Student: How does an antibody grip a surface where greasy side chains lie among long, charged ones? The target is the small ribosomal subunit protein uS17c.

Target sequence: MRQNFVGMVVSNAMEKTVKVKVIRQKLHPIVLKTMKTHKNYLAHDENQLCALGDVVRIEACRPLSKHKKFSVAEIVQSKKV

Starting antibody Fv: VH: QVQLQESGAEVMKPGASVKISCKATGYTSTRYYIEWVKQRPGHGLEWIGEISLNSGYAYYNEKFKGKATFTADTSSNTAYMQLSSLTSEDSAVYYCARGFLDLDYWGQGTTLTVSS VL: DIELTQSPATLSVTPGDSVSLSCRASQSVIRVLHWYQQKSHESPRLLIKYADTLESGIPSRFSGSGSGTDFTLSINSVETEDFGMYFCQQIMGNSLTFGGGTKLEIK

Co-folded model of the target and the binder:
Amino acid sequence: MRQNFVGMVVSNAMEKTVKVKVIRQKLHPIVLKTMKTHKNYLAHDENQLCALGDVVRIEACRPLSKHKKFSVAEIVQSKKV
Amino acid sequence: QVQLQESGAEVMKPGASVKISCKATGYTSTRYYIEWVKQRPGHGLEWIGEISLNSGYAYYNEKFKGKATFTADTSSNTAYMQLSSLTSEDSAVYYCARGFLDLDYWGQGTTLTVSS
Amino acid sequence: DIELTQSPATLSVTPGDSVSLSCRASQSVIRVLHWYQQKSHESPRLLIKYADTLESGIPSRFSGSGSGTDFTLSINSVETEDFGMYFCQQIMGNSLTFGGGTKLEIK
Repeated sequence: MRQNFVGMVVSNAMEKTVKVKVIRQKLHPIVLKTMKTHKNYLAHDENQLCALGDVVRIEACRPLSKHKKFSVAEIVQSKKV
Repeated sequence: QVQLQESGAEVMKPGASVKISCKATGYTSTRYYIEWVKQRPGHGLEWIGEISLNSGYAYYNEKFKGKATFTADTSSNTAYMQLSSLTSEDSAVYYCARGFLDLDYWGQGTTLTVSS
Repeated sequence: DIELTQSPATLSVTPGDSVSLSCRASQSVIRVLHWYQQKSHESPRLLIKYADTLESGIPSRFSGSGSGTDFTLSINSVETEDFGMYFCQQIMGNSLTFGGGTKLEIK
């Protein structure tokens, strides 16, 4: 099971990368107990579809850089009308 | 037309257990949980916890661990909440709701009365 | 857990009045704050999601604002059908909590 969670885009200033503040994280109880968690994650946004304030689901992927190990799987709610 | 249909009202004696059902219809998306919410007369809304109808994983408010147990029947898209060792404090209306981050559809509520 | 404090506890108003209801969070919920209406003998109904987005089918006299810790639900020109309970809700950190509610009642 891939680690994934829902968060809000709090920065999209970087090329193909968004910073996502965690809202909720759904993991198997055993995995959650043993894993390091953060309030923010960098996530890959290949097509640069995410806007500031969007609610997104991100999921673990192969490391893309030292600090980028997640990608945007879905835009749950767009802040823009 | 998303619908959540709860089981009927229950009158129970202290110390008993009760099982409330919530049948979900009208959607196929797997992102949603069934949220369980307690409302006592003159009180606000208390979140009990949630269950995924697809995975069966349940998450509980710490306050209700040991009181509530969630199960799901994926073949009938029905969630169940069992309340054990009933006391008068368990007398309430119990709602199920479809949730992701907000609770957009609610069941009609199940009234539970615990009296001797 | 994040506490949500709603104020006032009760608002007594005449139809046609405009009102504002407050919800304050003990820590930031960014904009992930939702509002519900519950009329007597009914289930709650989602009114506003993500602080300011009106749910489909909800009259435009309802609006929401705020971010972080301070949020407001506004009703422009209250109608008789609007009387009831109003709750705010958040879910940060996998802990879903409701505010204590505001009762909107006829004066």

Tutor: It has to cover nonpolar patches while accommodating nearby charges. Here the site spans strands bearing Val6, Met8, Ile23, Arg24, Val55 and Val76, plus loop residues such as Leu27 and Lys79. Unprefixed residues are the target's, while H: and L: mark the binder's heavy and light chains, each numbered sequentially. All structures and binding changes here are computed, not measured in a laboratory.

Student: Could L:T53D strengthen binding over the starting design, our first incumbent?

Tutor: No, predicted binding stays level, so the incumbent stands. Threonine and aspartate both only graze Gln77, and new packing between H:Tyr33 and Arg24 makes no evident difference.

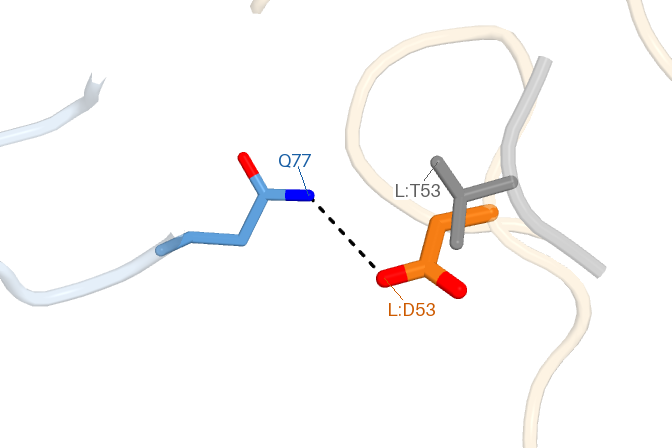
L:T53D beside Gln77, with the old side chain gray, the new one orange and target residues blue. The close-ups each come from a single predicted structure, whose polar contacts are dashed; some don't hold up in repeat predictions, and the text doesn't count them.

Student: What happens in the H:Y59L/L:G93N variant?

Tutor: Predicted binding goes up, making this the incumbent. H:Tyr59 packs against Lys26, whereas leucine just brushes Arg24. L:Asn93 keeps glycine's backbone hydrogen bond to Ile23. These contacts don't explain the gain, and this variant cannot apportion the credit.

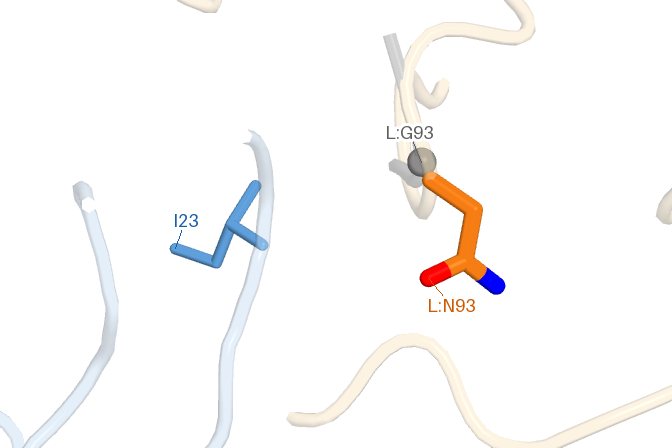
L:G93N beside Ile23.

Student: Does H:Y57M raise, lower or preserve binding?

Tutor: It is predicted to preserve it, and is not kept. Methionine retains tyrosine's packing on Pro29 and adds Leu27, which H:Tyr33 and H:Leu59 also reach. Extra contacts need not bring a benefit.

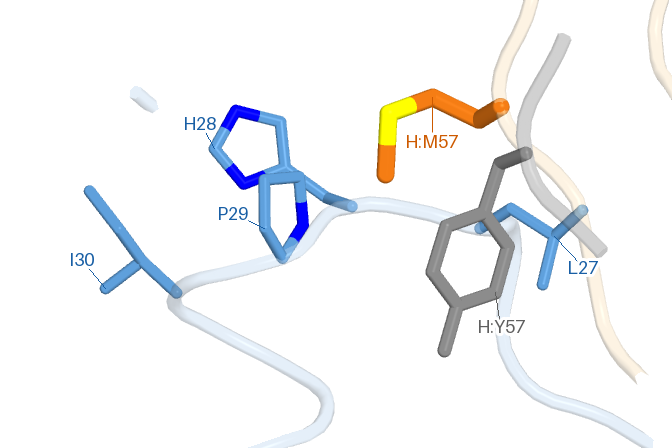
H:Y57M with Leu27, His28, Pro29 and Ile30.

Student: Could H:L59I improve binding?

Tutor: No, the prediction hardly moves, so leucine stays. Both isomers sit at the fringe of Arg24, where branching seems to matter little.

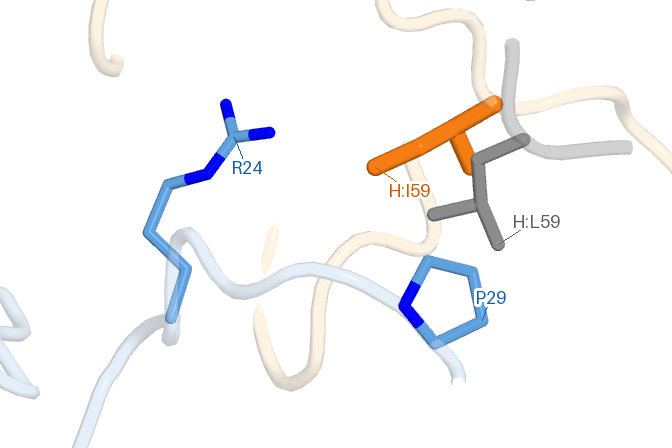
H:L59I with Arg24 and Pro29.

Student: What does L:Y50L do?

Tutor: Modelled binding rises, and we have a new incumbent. Tyrosine in this CDR-L2 position rests on Val55 and Gln77, leucine here only on Gln77. L:Ile30 loses Ile23, but H:Tyr33 gains packing on Arg24 and Leu27 and a hydrogen bond to Leu27's backbone. Perhaps the smaller side chain lets the heavy chain settle closer.

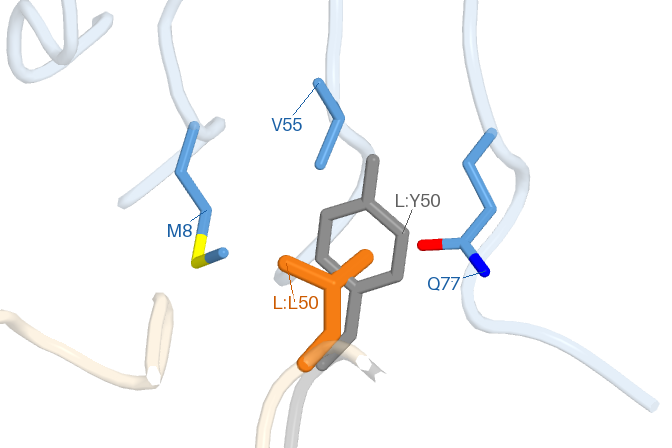
L:Y50L with Met8, Val55 and Gln77.

Student: Is binding raised, lowered or preserved by L:N94Q?

Tutor: Lowered, in the prediction, so asparagine stays. Glutamine keeps the hydrogen bond to Gln25's backbone but loses the packing and hydrogen bond with Arg24. H:Tyr33 and H:Glu50 also let go of Leu27. The longer amide may fit this CDR-L3 position poorly.

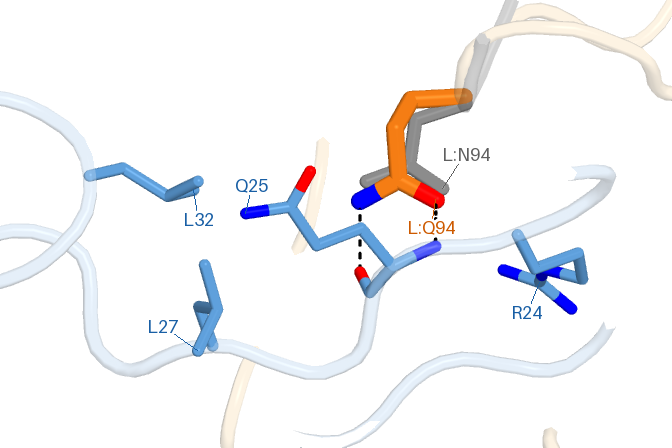
L:N94Q with Arg24, Gln25, Leu27 and Leu32.

Student: Could L:L50K boost binding?

Tutor: No, predicted binding falls sharply, and leucine remains. It packs on Gln77, whereas the lysine variant has no reliable placement from which to read contacts. Plausibly, a positive charge is unwelcome near nonpolar Val55 and positive Lys79.

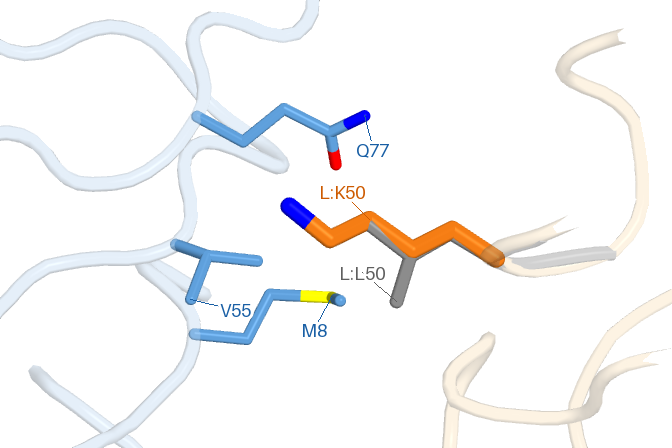
L:L50K laid onto the earlier design's pose, with Met8, Val55 and Gln77.

Student: What happens with H:Y57K/L:I91V?

Tutor: Computed binding drops steeply, and both are discarded. Lysine barely reaches Pro29, where tyrosine packs. Valine only skims Ile23 and Arg24, losing isoleucine's packing on Arg24. H:Tyr33 and H:Glu50 lose Leu27 too. Both replacements thin the packing, so either could be responsible.

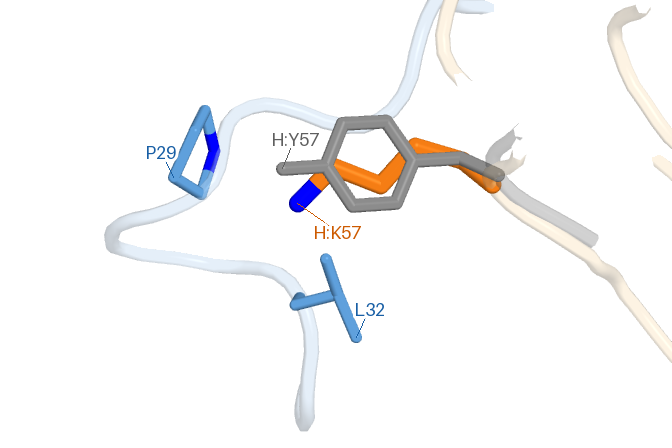
H:Y57K with Pro29 and Leu32.

Student: Which way does L:M92E move binding?

Tutor: Far down, by prediction, so methionine stays. It lies against Ile23, while glutamate only grazes Ile23 and Lys21. H:Glu35 gains a salt bridge to Arg24, but the same Leu27 contacts go. A carboxylate is probably a poor cover for isoleucine, even with a lysine nearby.

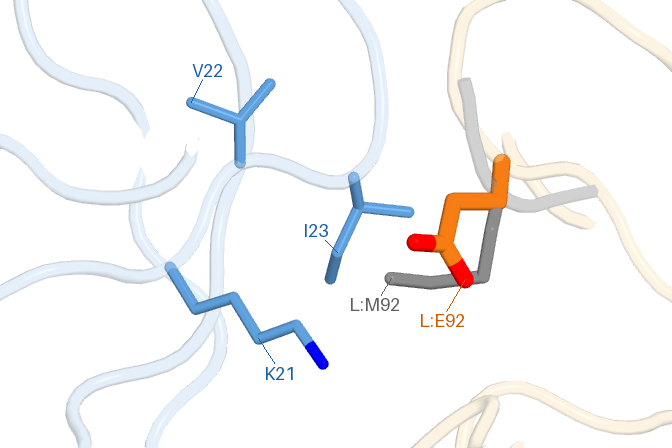
L:M92E with Lys21, Val22 and Ile23.

Student: Could restoring tyrosine with H:L59Y help?

Tutor: No, modelled binding declines, and leucine is retained. In this incumbent it packs on Leu27. Tyrosine hydrogen-bonds to Leu27's backbone and packs on Pro29 and Leu32, but H:Tyr33 and H:Glu50 lose their hold on Leu27. The ring may gain its contacts at its neighbors' expense, which suggests leucine contributed to the earlier double replacement.

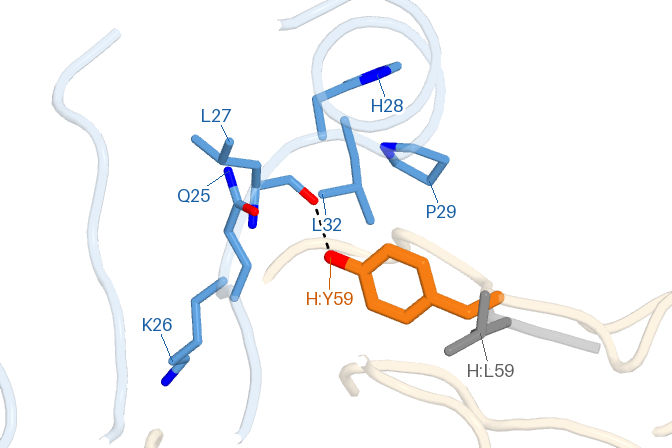
H:L59Y with Gln25, Lys26, Leu27, His28, Pro29 and Leu32.

Student: How does H:F100L fare?

Tutor: Predicted binding improves, and it becomes the incumbent. In CDR-H3, leucine keeps phenylalanine's packing on Val6 and Val76 and its backbone hydrogen bond to Arg24. H:Arg31 gains packing on Val76, while L:Ile30 loses Met8 and L:Asn94 loses its hydrogen bond to Arg24. Leucine may fit the valines better, though the contacts alone don't establish that.

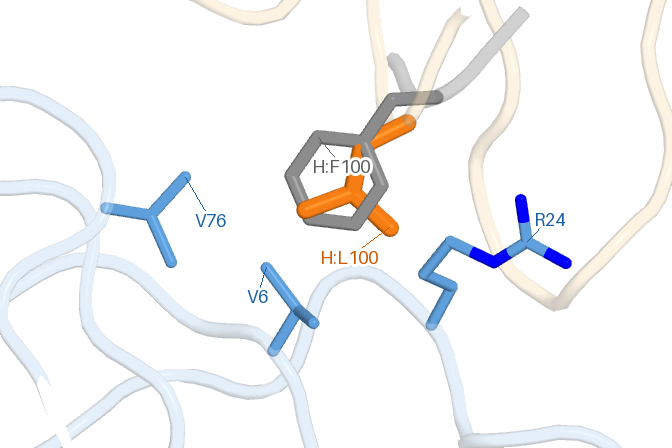
H:F100L with Val6, Arg24 and Val76.

Student: Does H:L100Q raise, lower or preserve binding?

Tutor: It lowers predicted binding greatly, so leucine stays. The backbone bond to Arg24 survives and the two light-chain contacts just lost return, but packing on both valines disappears, as does H:Arg31's on Val76. Glutamine is close to leucine in size, so polarity is the likely problem.

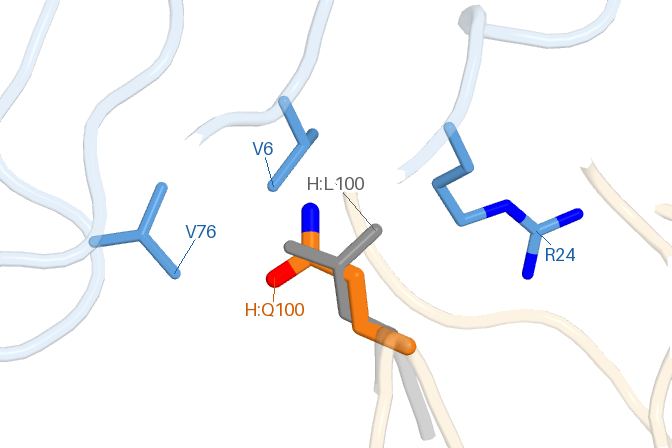
H:L100Q with Val6, Arg24 and Val76.

Student: Could L:T53V tighten binding?

Tutor: No, it is expected to stay level, and the incumbent holds. Threonine brushes Gln77 and Lys79, while valine makes no lasting contact. As with aspartate, the position seems too peripheral to matter.

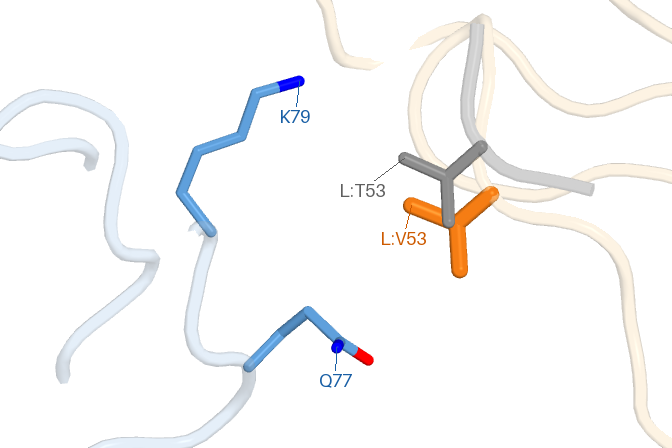
L:T53V with Gln77 and Lys79.

Student: What happens under H:A58I/L:D52W?

Tutor: Predicted binding goes down, and neither is kept. Tryptophan gives up aspartate's salt bridge and scarcely meets Lys79. Isoleucine loses alanine's faint touch on Leu27. L:Ile30 regains Met8, but H:Tyr33 and H:Glu50 release Leu27. The broken salt bridge is a reasonable suspect, though its effect isn't isolated.

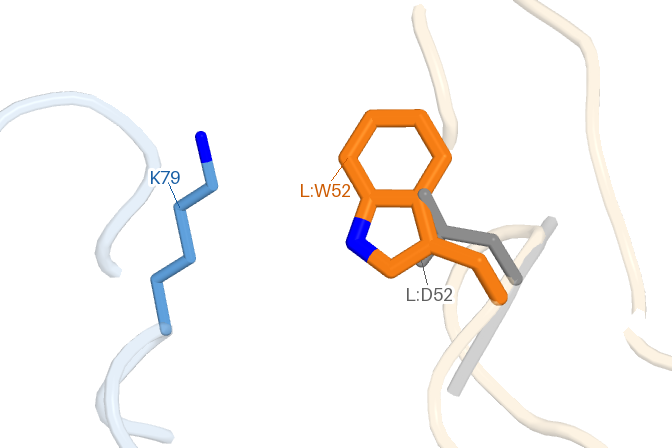
L:D52W beside Lys79.

Student: Is binding raised, lowered or preserved by L:D52E?

Tutor: Preserved, according to the prediction, so aspartate stays. Either acid forms the salt bridge with Lys79, suggesting that charge matters more than length here.

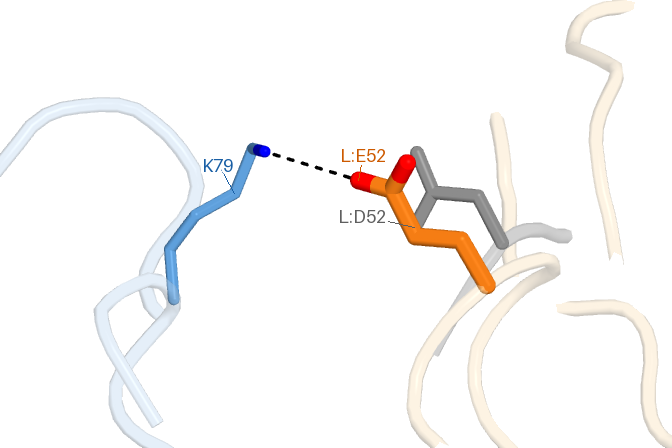
L:D52E beside Lys79.

Student: Could L:R31V/L:K49T boost binding?

Tutor: No, computed binding plunges, and the incumbent remains. L:Arg31, in CDR-L1, packs on Met8 and Lys79 and hydrogen-bonds to Gly53's backbone, despite sharing Lys79's charge. Framework L:Lys49 only grazes Gln77. The variant has no dependable modelled position on the target. Arginine has more contacts to lose, but either replacement could contribute.

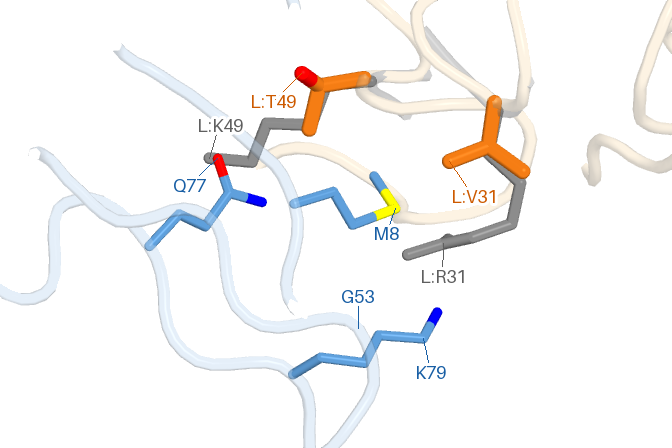
L:R31V/L:K49T laid onto the earlier design's pose, with Met8, Gly53, Gln77 and Lys79.

Student: What becomes of binding with L:R31M/L:N94E?

Tutor: It is predicted to fall a long way, so both are dropped. Methionine loses the Gly53 bond and only brushes Met8 and Lys79. Glutamate keeps asparagine's Arg24 packing and bond to Gln25's backbone, adding Gln25 packing and an Arg24 salt bridge. L:Leu50 gains a backbone bond to Lys79, but H:Tyr33 and H:Glu50 again lose Leu27. Removing arginine may be costly, yet glutamine at L:94 also hurt, so the blame stays unassigned.

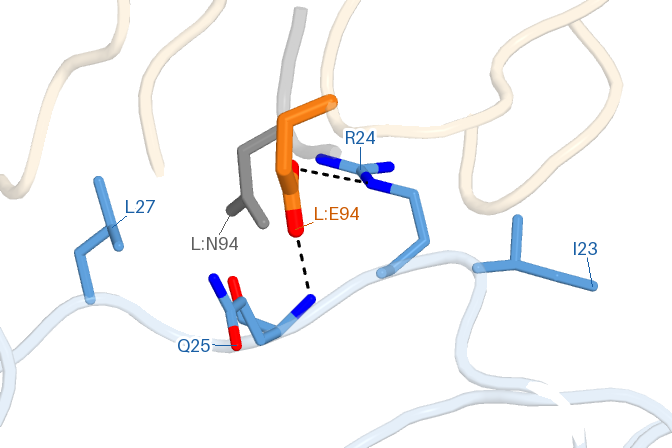
L:N94E with Ile23, Arg24, Gln25 and Leu27.

Student: Which design is best overall?

Tutor: The one carrying H:Y59L/H:F100L/L:Y50L/L:G93N. Its interface is confidently modelled, and it is predicted to bind far better than the start.

Final sequence: VH: QVQLQESGAEVMKPGASVKISCKATGYTSTRYYIEWVKQRPGHGLEWIGEISLNSGYALYNEKFKGKATFTADTSSNTAYMQLSSLTSEDSAVYYCARGLLDLDYWGQGTTLTVSS VL: DIELTQSPATLSVTPGDSVSLSCRASQSVIRVLHWYQQKSHESPRLLIKLADTLESGIPSRFSGSGSGTDFTLSINSVETEDFGMYFCQQIMNNSLTFGGGTKLEIK

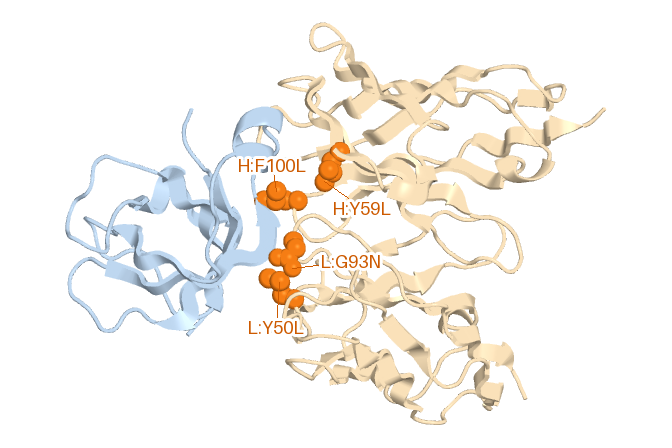
The final complex, with the target pale blue, the binder pale orange and side chains that differ from the start as orange spheres.

Student: So what does this target want from a binder?

Tutor: The predictions favor moderately sized nonpolar side chains: H:Leu100 and H:Leu101 over the valine patch around Val6, L:Leu50 by Val55 and Gln77, L:Met92 on Ile23, and H:Leu59 on Leu27. They also favor keeping H:Tyr33 and H:Glu50 against Leu27, contacts that many weaker variants lose.

Around that packing, the preferred model has salt bridges from H:Glu50 to Arg24, H:Arg31 to Glu74 and an acid at L:52 to Lys79. Short L:Asn94 bonds to the target's backbone, as does L:Arg31, which looks worth keeping although it is never replaced alone. L:53 appears tolerant, and H:57 accepts tyrosine or methionine.

The predictions disfavor glutamine at H:100 or L:94, lysine at L:50, glutamate at L:92, and a return to aromatic rings at H:59, H:100 or L:50. They give no reason to trade established packing for an extra salt bridge.